A minibinder against a Nitrososphaera viennensis cyclase

The starting design was a 63-residue helical minibinder that laid its second helix across a helical surface of the target, with its third helix alongside. The target was the adenylyl cyclase class-3/4/guanylyl cyclase of Nitrososphaera viennensis, possibly just one domain of it. All structures were predicted, and every binding outcome was inferred from them rather than measured.

Starting design: MSAKEELLELKKEFKNSKLRFLSGAVFLFYAYIFSEDKSEEEKEKLFEKALKIYKKLYKKYGK

Target: MAISRSNAFLRKHDSQQLPLYVMFVDIVGSTKLSSELSPDLLSKLVTIYLQEVAYVIEHYGGYVLKYVGDAVLGYFPPEEKKNREEEEDGIDGNAASANNIVNCARSVVQVVKDGMNPVLEQESLPRISVKATADYGNNTIVRYGSDRRRSHIDIISLTMNLTAKMQNLTRPNHITIGNEFHSRLGPEMQANFSEVSIGRTKWKYHSLGASRPYKIFEDKYRS

The two are predicted to dock like this:
Amino acid sequence: MAISRSNAFLRKHDSQQLPLYVMFVDIVGSTKLSSELSPDLLSKLVTIYLQEVAYVIEHYGGYVLKYVGDAVLGYFPPEEKKNREEEEDGIDGNAASANNIVNCARSVVQVVKDGMNPVLEQESLPRISVKATADYGNNTIVRYGSDRRRSHIDIISLTMNLTAKMQNLTRPNHITIGNEFHSRLGPEMQANFSEVSIGRTKWKYHSLGASRPYKIFEDKYRS
Amino acid sequence: MSAKEELLELKKEFKNSKLRFLSGAVFLFYAYIFSEDKSEEEKEKLFEKALKIYKKLYKKYGK
Repeated sequence: MAISRSNAFLRKHDSQQLPLYVMFVDIVGSTKLSSELSPDLLSKLVTIYLQEVAYVIEHYGGYVLKYVGDAVLGYFPPEEKKNREEEEDGIDGNAASANNIVNCARSVVQVVKDGMNPVLEQESLPRISVKATADYGNNTIVRYGSDRRRSHIDIISLTMNLTAKMQNLTRPNHITIGNEFHSRLGPEMQANFSEVSIGRTKWKYHSLGASRPYKIFEDKYRS
Repeated sequence: MSAKEELLELKKEFKNSKLRFLSGAVFLFYAYIFSEDKSEEEKEKLFEKALKIYKKLYKKYGK
């Protein structure tokens, strides 16, 4: 179970702050989707969607923390620097982690576009789209309950809050990342992203001590 | 060979992680959602639809 894997990992870091990449994946227009499909079909479609998103996240070394409605919230521990013999492509461990997570997000979008939608179209059902957002930062590991064996473990952070809020600035089938994530990308991957021009009234977050709003970037690469 | 069997054989040949993700979604739809409470004959027709999609995915991403 995807959430069981997350609980097992987080138990090892009880009461710590942990630097993590976080990802939020959400279906575009879920209100319209629920109005157009029978409850039974909607439930089955969402179930497959959630299963496939979780599978992709786990394949790329991530963990599914929880589901928030029909959204998936996941995280990725950053890779530590490897020795020379293990760095086949010449990318350091941090850049490899950030690049890997962009590829994860791109795969999530593609699963919906090229995996699920062709089936839905063949069965004369509405197409769906998805938004992926990601960022990087420190996260606080929070433990619920006194029994360490059966306690519930979660993550609280500004990073997760911002990653969720970036969904409102993300176009359907697009990927948006925060500045902390963007700065950790390898140069080639970094060049695939463009800063999102947003008015101050839409996005007002400032990092501590900064005079400008926190930058966010949109993936312009199309595969 | 049945369409279901051909789908499963093609799935084994998908070495590209992208193909594995895409084909997994197709399989789940036709194996679990659309084939629920269907006869074996009806399921075979559904798997023929899935097989058409698999072959298109392989042509597009199998290189």

At the centre, binder Phe29 sat in a hydrophobic patch formed by target Ile48, Met116, Val119 and Leu120. Binder Phe21 and Leu22 covered the surface around target Val111. Polar contacts lined the rim, where binder Tyr30 and Lys49 met target Gln122 and Glu123, and binder Glu36 paired with target Lys44. Each step altered the incumbent, the best design up to that point.

Step 1 was F29K, under which predicted affinity fell sharply. Binder Phe29 had filled the central patch, and with lysine there the model could not place the binder reliably. Burying a charge among nonpolar side chains was the likely cost. The starting design remained the incumbent.

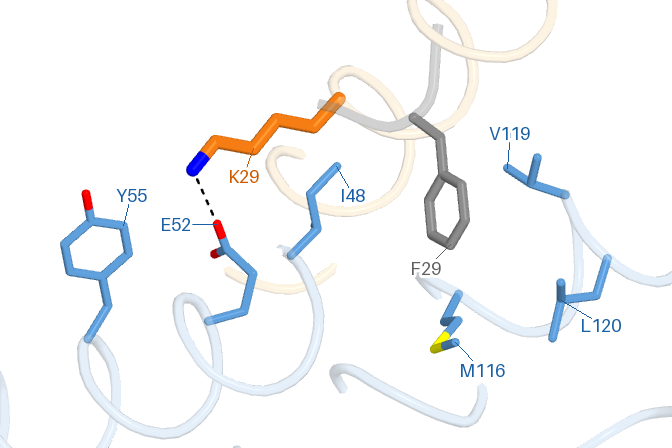
F29K near target Ile48, Met116, Val119 and Leu120, with the old side chain gray, the new one orange and target residues blue. Throughout, dashed lines are the polar contacts of just the one model drawn; the description keeps to bonds found in a majority of the models.

Step 2 was F29L, and per the model, binding moved upward. Leucine kept the contacts with target Ile48, Met116 and Val119 but no longer reached Leu120, while binder Leu57 gained contact with target Asp114. A smaller hydrophobic side chain may have settled into the patch more easily than the ring. F29L was carried forward.

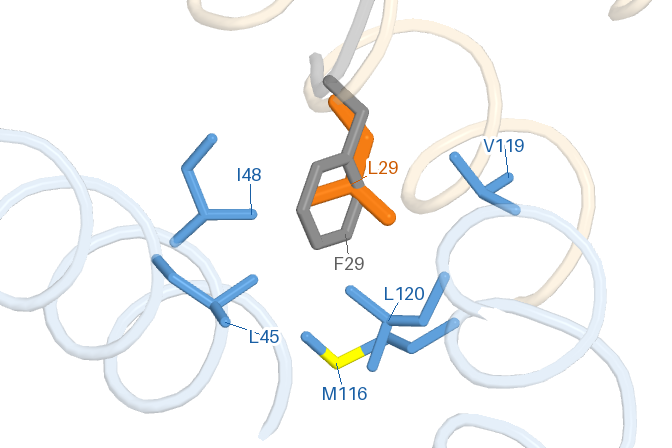
F29L beside target Ile48, Met116, Val119 and Leu120.

In step 3, L22V strengthened predicted binding and was kept. Valine still lay against target Gln110, Val111 and Asp114 but gave up Gly115. Binder Ser17 and Lys18 also parted from target His59 and Gln110, respectively. These losses do not explain the gain, though a compact side chain may have fitted this spot better.

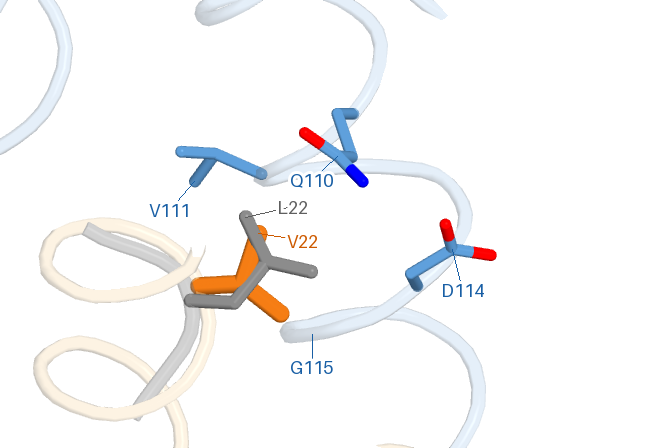
L22V with target Gln110, Val111, Asp114 and Gly115.

In step 4, the F21H variant was predicted to perform on par with the incumbent and was not adopted. Histidine rested on target Tyr55, Val56 and His59 just as phenylalanine had, suggesting that this site tolerated a more polar ring.

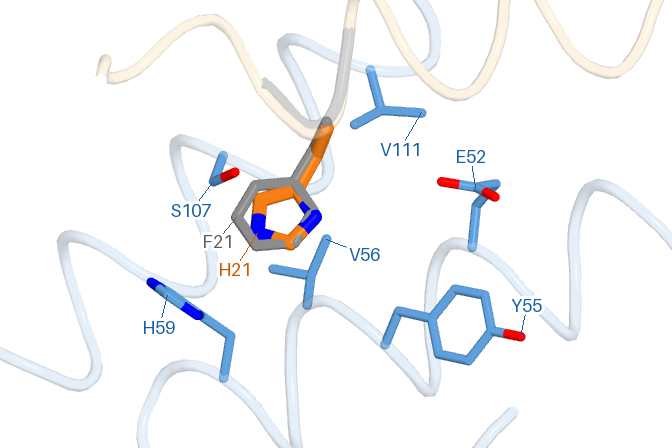
F21H next to target Tyr55, Val56 and His59.

Under G62L, step 5, computed affinity held about steady, so the incumbent stayed. Neither glycine nor leucine made a lasting target contact from this loop at the binder's C terminus.

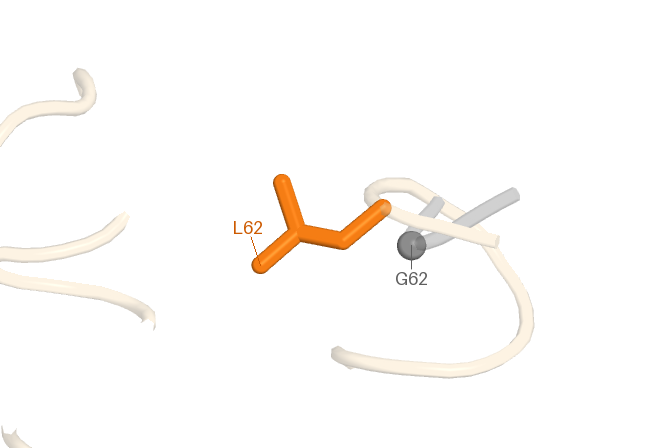
G62L, with no target residue near enough to draw.

After Y30R, step 6, modelled binding moved far downward, and the replacement was dropped. Binder Tyr30 had leaned on target Val119 and Glu123 and hydrogen-bonded to Gln122 and Glu123. Arginine kept the Val119 contact and the Gln122 bond and formed a salt bridge with Glu123, but binder Lys49 lost its own bridge to that residue. The new charge pair may merely have displaced an existing one, at the price of the aromatic ring.

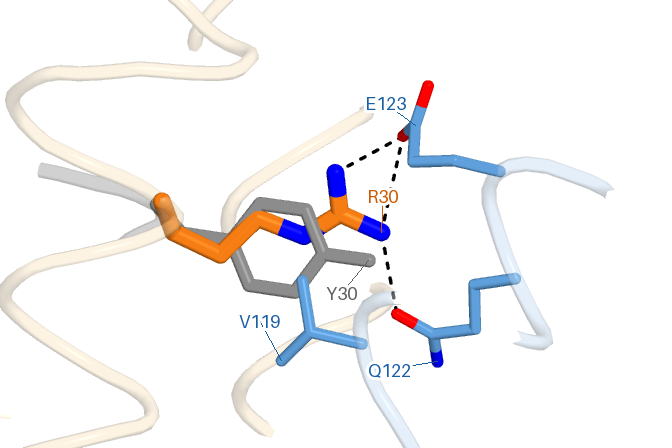
Y30R facing target Val119, Gln122 and Glu123.

Step 7 combined F14I, F21H and V22L, which greatly weakened predicted binding and were discarded. Binder His21 kept the contacts of phenylalanine. Binder Leu22 lost touch with target Gln110, while binder Ser17 and Lys18 regained their earlier contacts. Position 14, in the binder's first helix, had no steady target contact before or after. Undoing step 3 probably contributed, and F14I may have disturbed the binder's own packing, but their shares could not be separated.

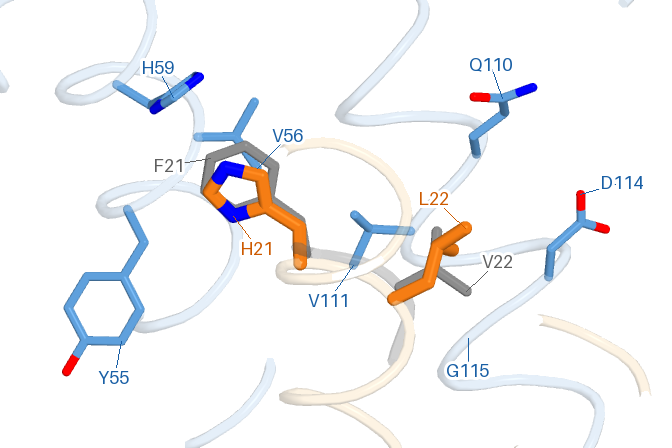
F21H and V22L among target Tyr55, Val56, His59, Gln110, Val111 and Asp114.

In step 8, the variant with V22L, L29K and E36D was predicted to perform far worse than the incumbent, which stayed. Binder Leu22 touched the same residues as valine, but Lys29 lost hold of the central patch and Asp36 lost the salt bridge to target Lys44. Binder Val26 also left target Val119. The lysine was a likely cause given step 1, although the shorter acid and the return to Leu22 may have added to it.

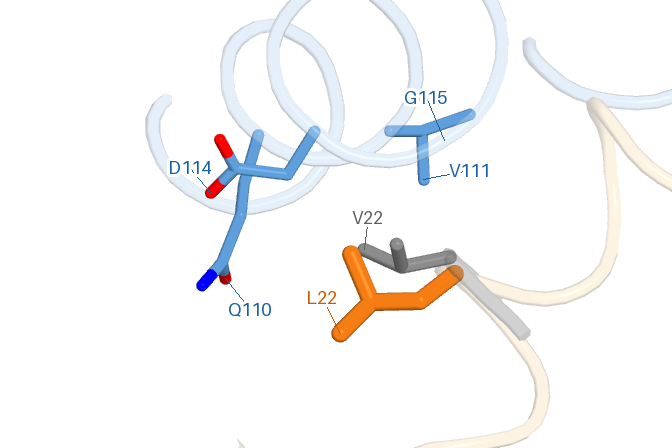
V22L alongside target Gln110, Val111, Asp114 and Gly115.

Under L57T, step 9, expected affinity dropped steeply, and leucine was retained. Both side chains only grazed target Asp114 from the binder's third helix, and binder Phe21 and Leu28 actually gained contacts, so the interface does not explain the result. Threonine, a poorer helix former, may have supported the binder's fold less well.

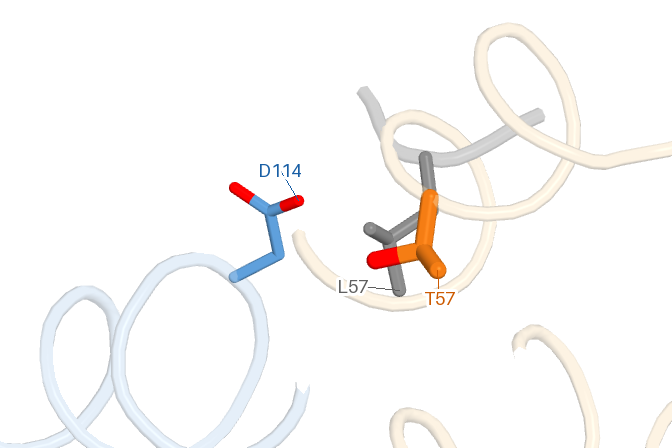
L57T near target Asp114.

Step 10 brought L29I, K52N and I53V, and per the model, binding moved well below the incumbent's, so none was kept. Binder Ile29 reached the same central residues as leucine, and Asn52 brushed target Gln122 as lysine had. Binder Ile53 had sat firmly against target Pro118, Val119 and Gln122, which the shorter valine scarcely reached, and binder Phe34 lost target Val119. Looser packing there was a plausible cause, though no replacement was tested alone.

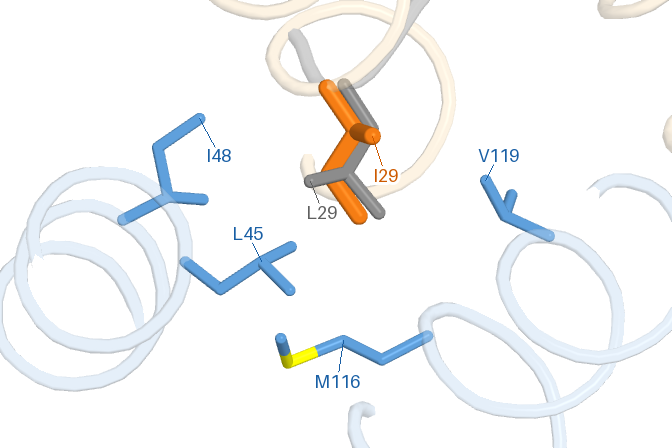
L29I with target Leu45, Ile48, Met116 and Val119.

Step 11 joined F21H, G24S and A25I, which strengthened predicted binding and were all carried forward. Binder His21 traded target His59 for a hydrogen bond and packing with target Glu52. Binder Ser24 also hydrogen-bonded to that glutamate, where glycine had made no steady contact. Binder Ala25 had touched only target Glu52, whereas isoleucine extended to Ile48, Val111, Gly115 and Met116 as well. The set appeared to fill spare hydrophobic space while giving the acid polar partners. F21H alone had been neutral, so the gain presumably needed at least one of the others.

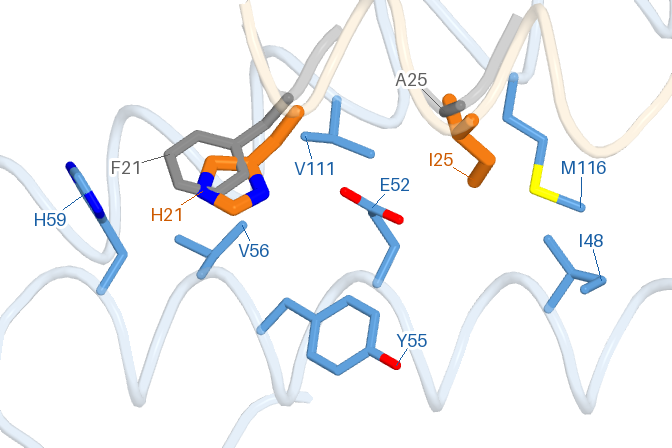
F21H and A25I amid target Ile48, Glu52, Tyr55, Val56, Val111 and Met116.

In step 12, the variant with L28S, F34D and K49G performed far worse than the new incumbent in the model and was set aside. Binder Phe34 had spanned target Leu41, Leu45, Val119, Glu123 and Leu125, and aspartate held none of them. Binder Ser28 only skimmed target Ile48, which leucine had covered, and binder Gly49 kept the backbone hydrogen bond to target Gln122 but lost the salt bridge to Glu123. Both the lost nonpolar cover and the lost charge pair could have mattered.

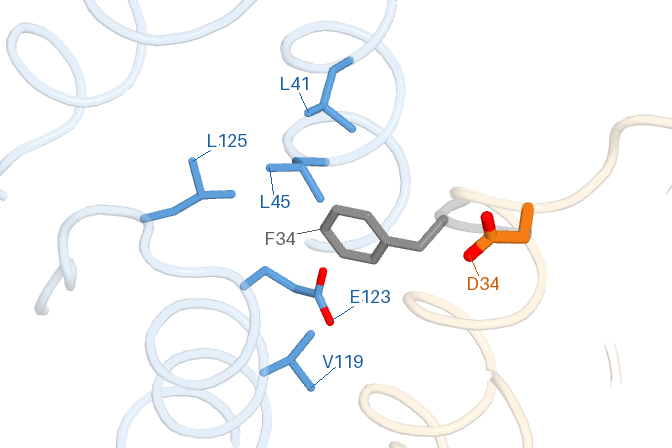
F34D by target Leu41, Leu45, Val119, Glu123 and Leu125.

Under S24I, L29F and L57D, step 13, predicted affinity went far down, leaving the incumbent in place. Binder Ile24 touched target Glu52 without serine's hydrogen bond. Binder Phe29 added target Leu45 but reversed step 2, and binder Ile25 lost target Ile48. Binder Asp57 put a negative charge beside target Asp114, which probably repelled it. Any of these could have contributed.

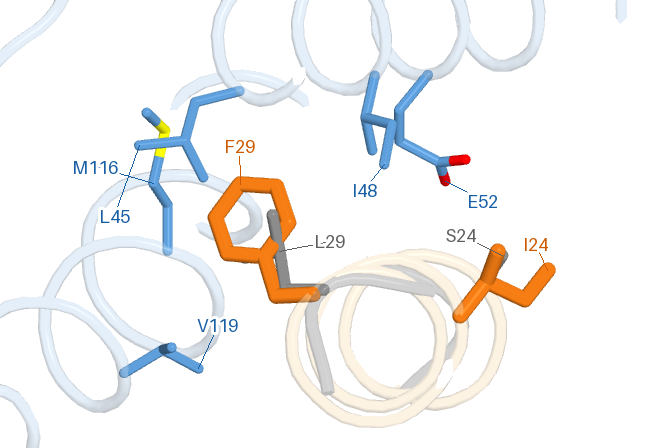
L29F and S24I with target Leu45, Ile48, Glu52, Met116 and Val119.

After K15D, S24A and L29K, step 14, computed binding moved sharply downward, and the set was dropped. Binder position 15 had no lasting target contact either way, and binder Ala24 could not keep the hydrogen bond to target Glu52. Binder Lys29 lay against target Leu45, Met116 and Val119 but left Ile48, while binder Ile25 lost target Ile48 and Glu52. A charge in the central patch was again the leading suspect.

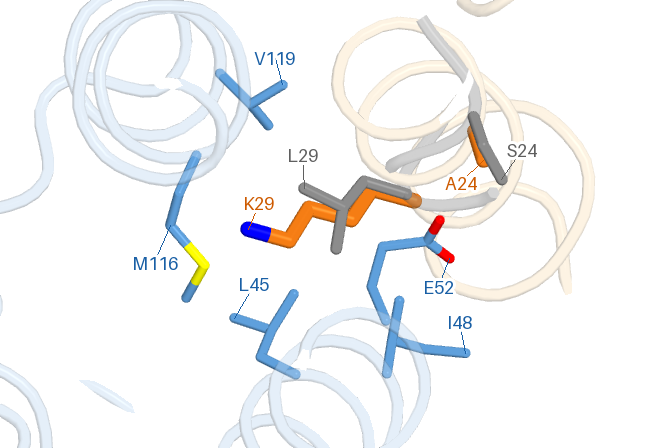
L29K and S24A near target Leu45, Ile48, Glu52, Met116 and Val119.

In step 15, H21N left predicted binding about as it was, and histidine stayed. Asparagine preserved the hydrogen bond to target Glu52 and the contact with Val56 while losing Tyr55. A ring seemed dispensable here, at least with that bond in place.

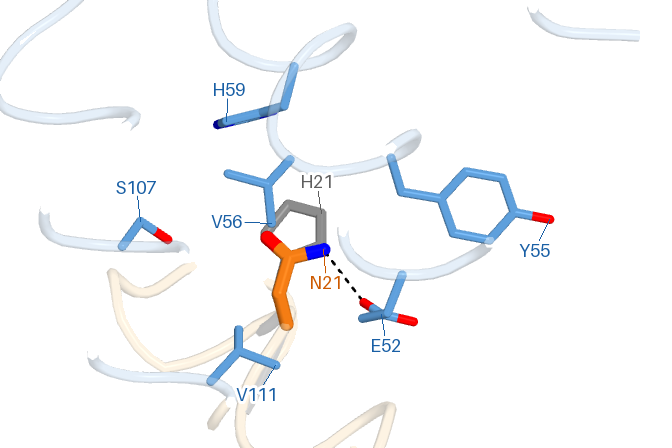
H21N beside target Glu52, Tyr55 and Val56.

In step 16, the variant with V26L, Y30Q and Y61R was predicted to bind far more weakly than the incumbent and was not kept. Binder Leu26 met target Gly115 and Val119 more loosely than valine had. Binder Gln30 retained target Val119 but lost tyrosine's hydrogen bonds to Gln122 and Glu123. Binder Tyr61 had hydrogen-bonded to target Asp114, yet arginine found no steady partner despite its complementary charge. The damage may have been spread across these sites.

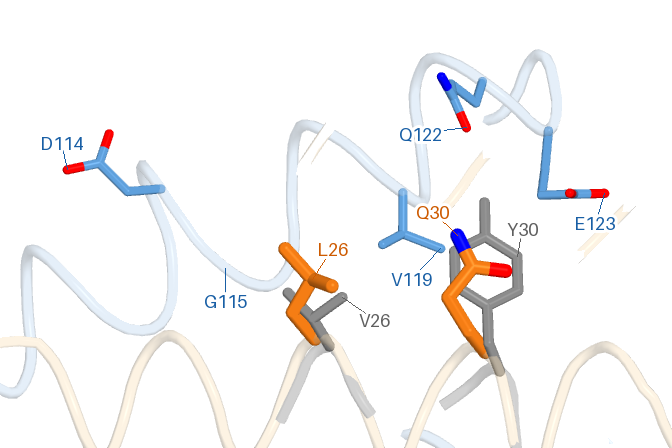
Y30Q and V26L opposite target Gly115, Val119, Gln122 and Glu123.

Under Y30W, I33V and K49L, step 17, modelled affinity fell heavily, and the incumbent stood. Binder Trp30 kept none of tyrosine's contacts, and Val33 exchanged target Ile48 for Leu45. Binder Leu49 touched target Gln122 but lacked lysine's backbone hydrogen bond there and its salt bridge to Glu123. Losing the polar links along this rim probably outweighed the packing gained elsewhere.

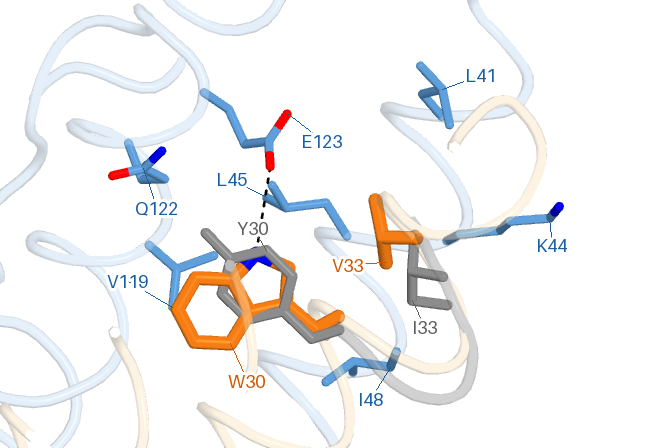
I33V and Y30W with target Lys44, Leu45, Ile48, Val119, Gln122 and Glu123.

The best design overall came from step 11. It carried F21H, L22V, G24S, A25I and F29L, had a confidently modelled interface, and was predicted to bind far better than the start.

Final design: MSAKEELLELKKEFKNSKLRHVSSIVFLLYAYIFSEDKSEEEKEKLFEKALKIYKKLYKKYGK

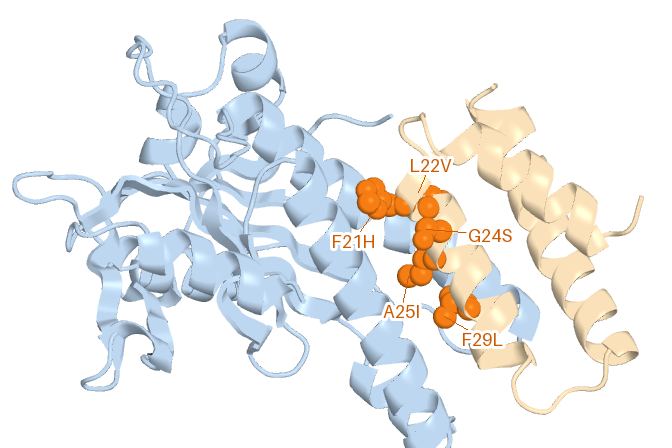
The whole final complex, with the target pale blue, the binder pale orange and side chains that differ from the start as orange spheres.

The predictions favored a binder whose second helix covered target Ile48, Val111, Met116 and Val119 with well-fitted aliphatic side chains. Size depended on the site: leucine beat phenylalanine at binder position 29 and valine beat leucine at 22, while the larger isoleucine at 25 belonged to an improving set. That set also offered target Glu52 hydrogen bonds from serine at binder position 24 and histidine at 21, where asparagine served about as well.

Around this core, the predictions favored keeping binder Tyr30 against target Gln122 and Glu123, and binder Leu57 despite its slight contact. Evidence for keeping binder Val26, Phe34, Glu36, Lys49, Ile53 and Tyr61 was less direct, coming only from combined replacements. The clearest things to avoid were lysine at binder position 29, arginine at 30 and threonine at 57. Designs that placed an acid against the target's hydrophobic surface or beside its Asp114 were also predicted to fare poorly.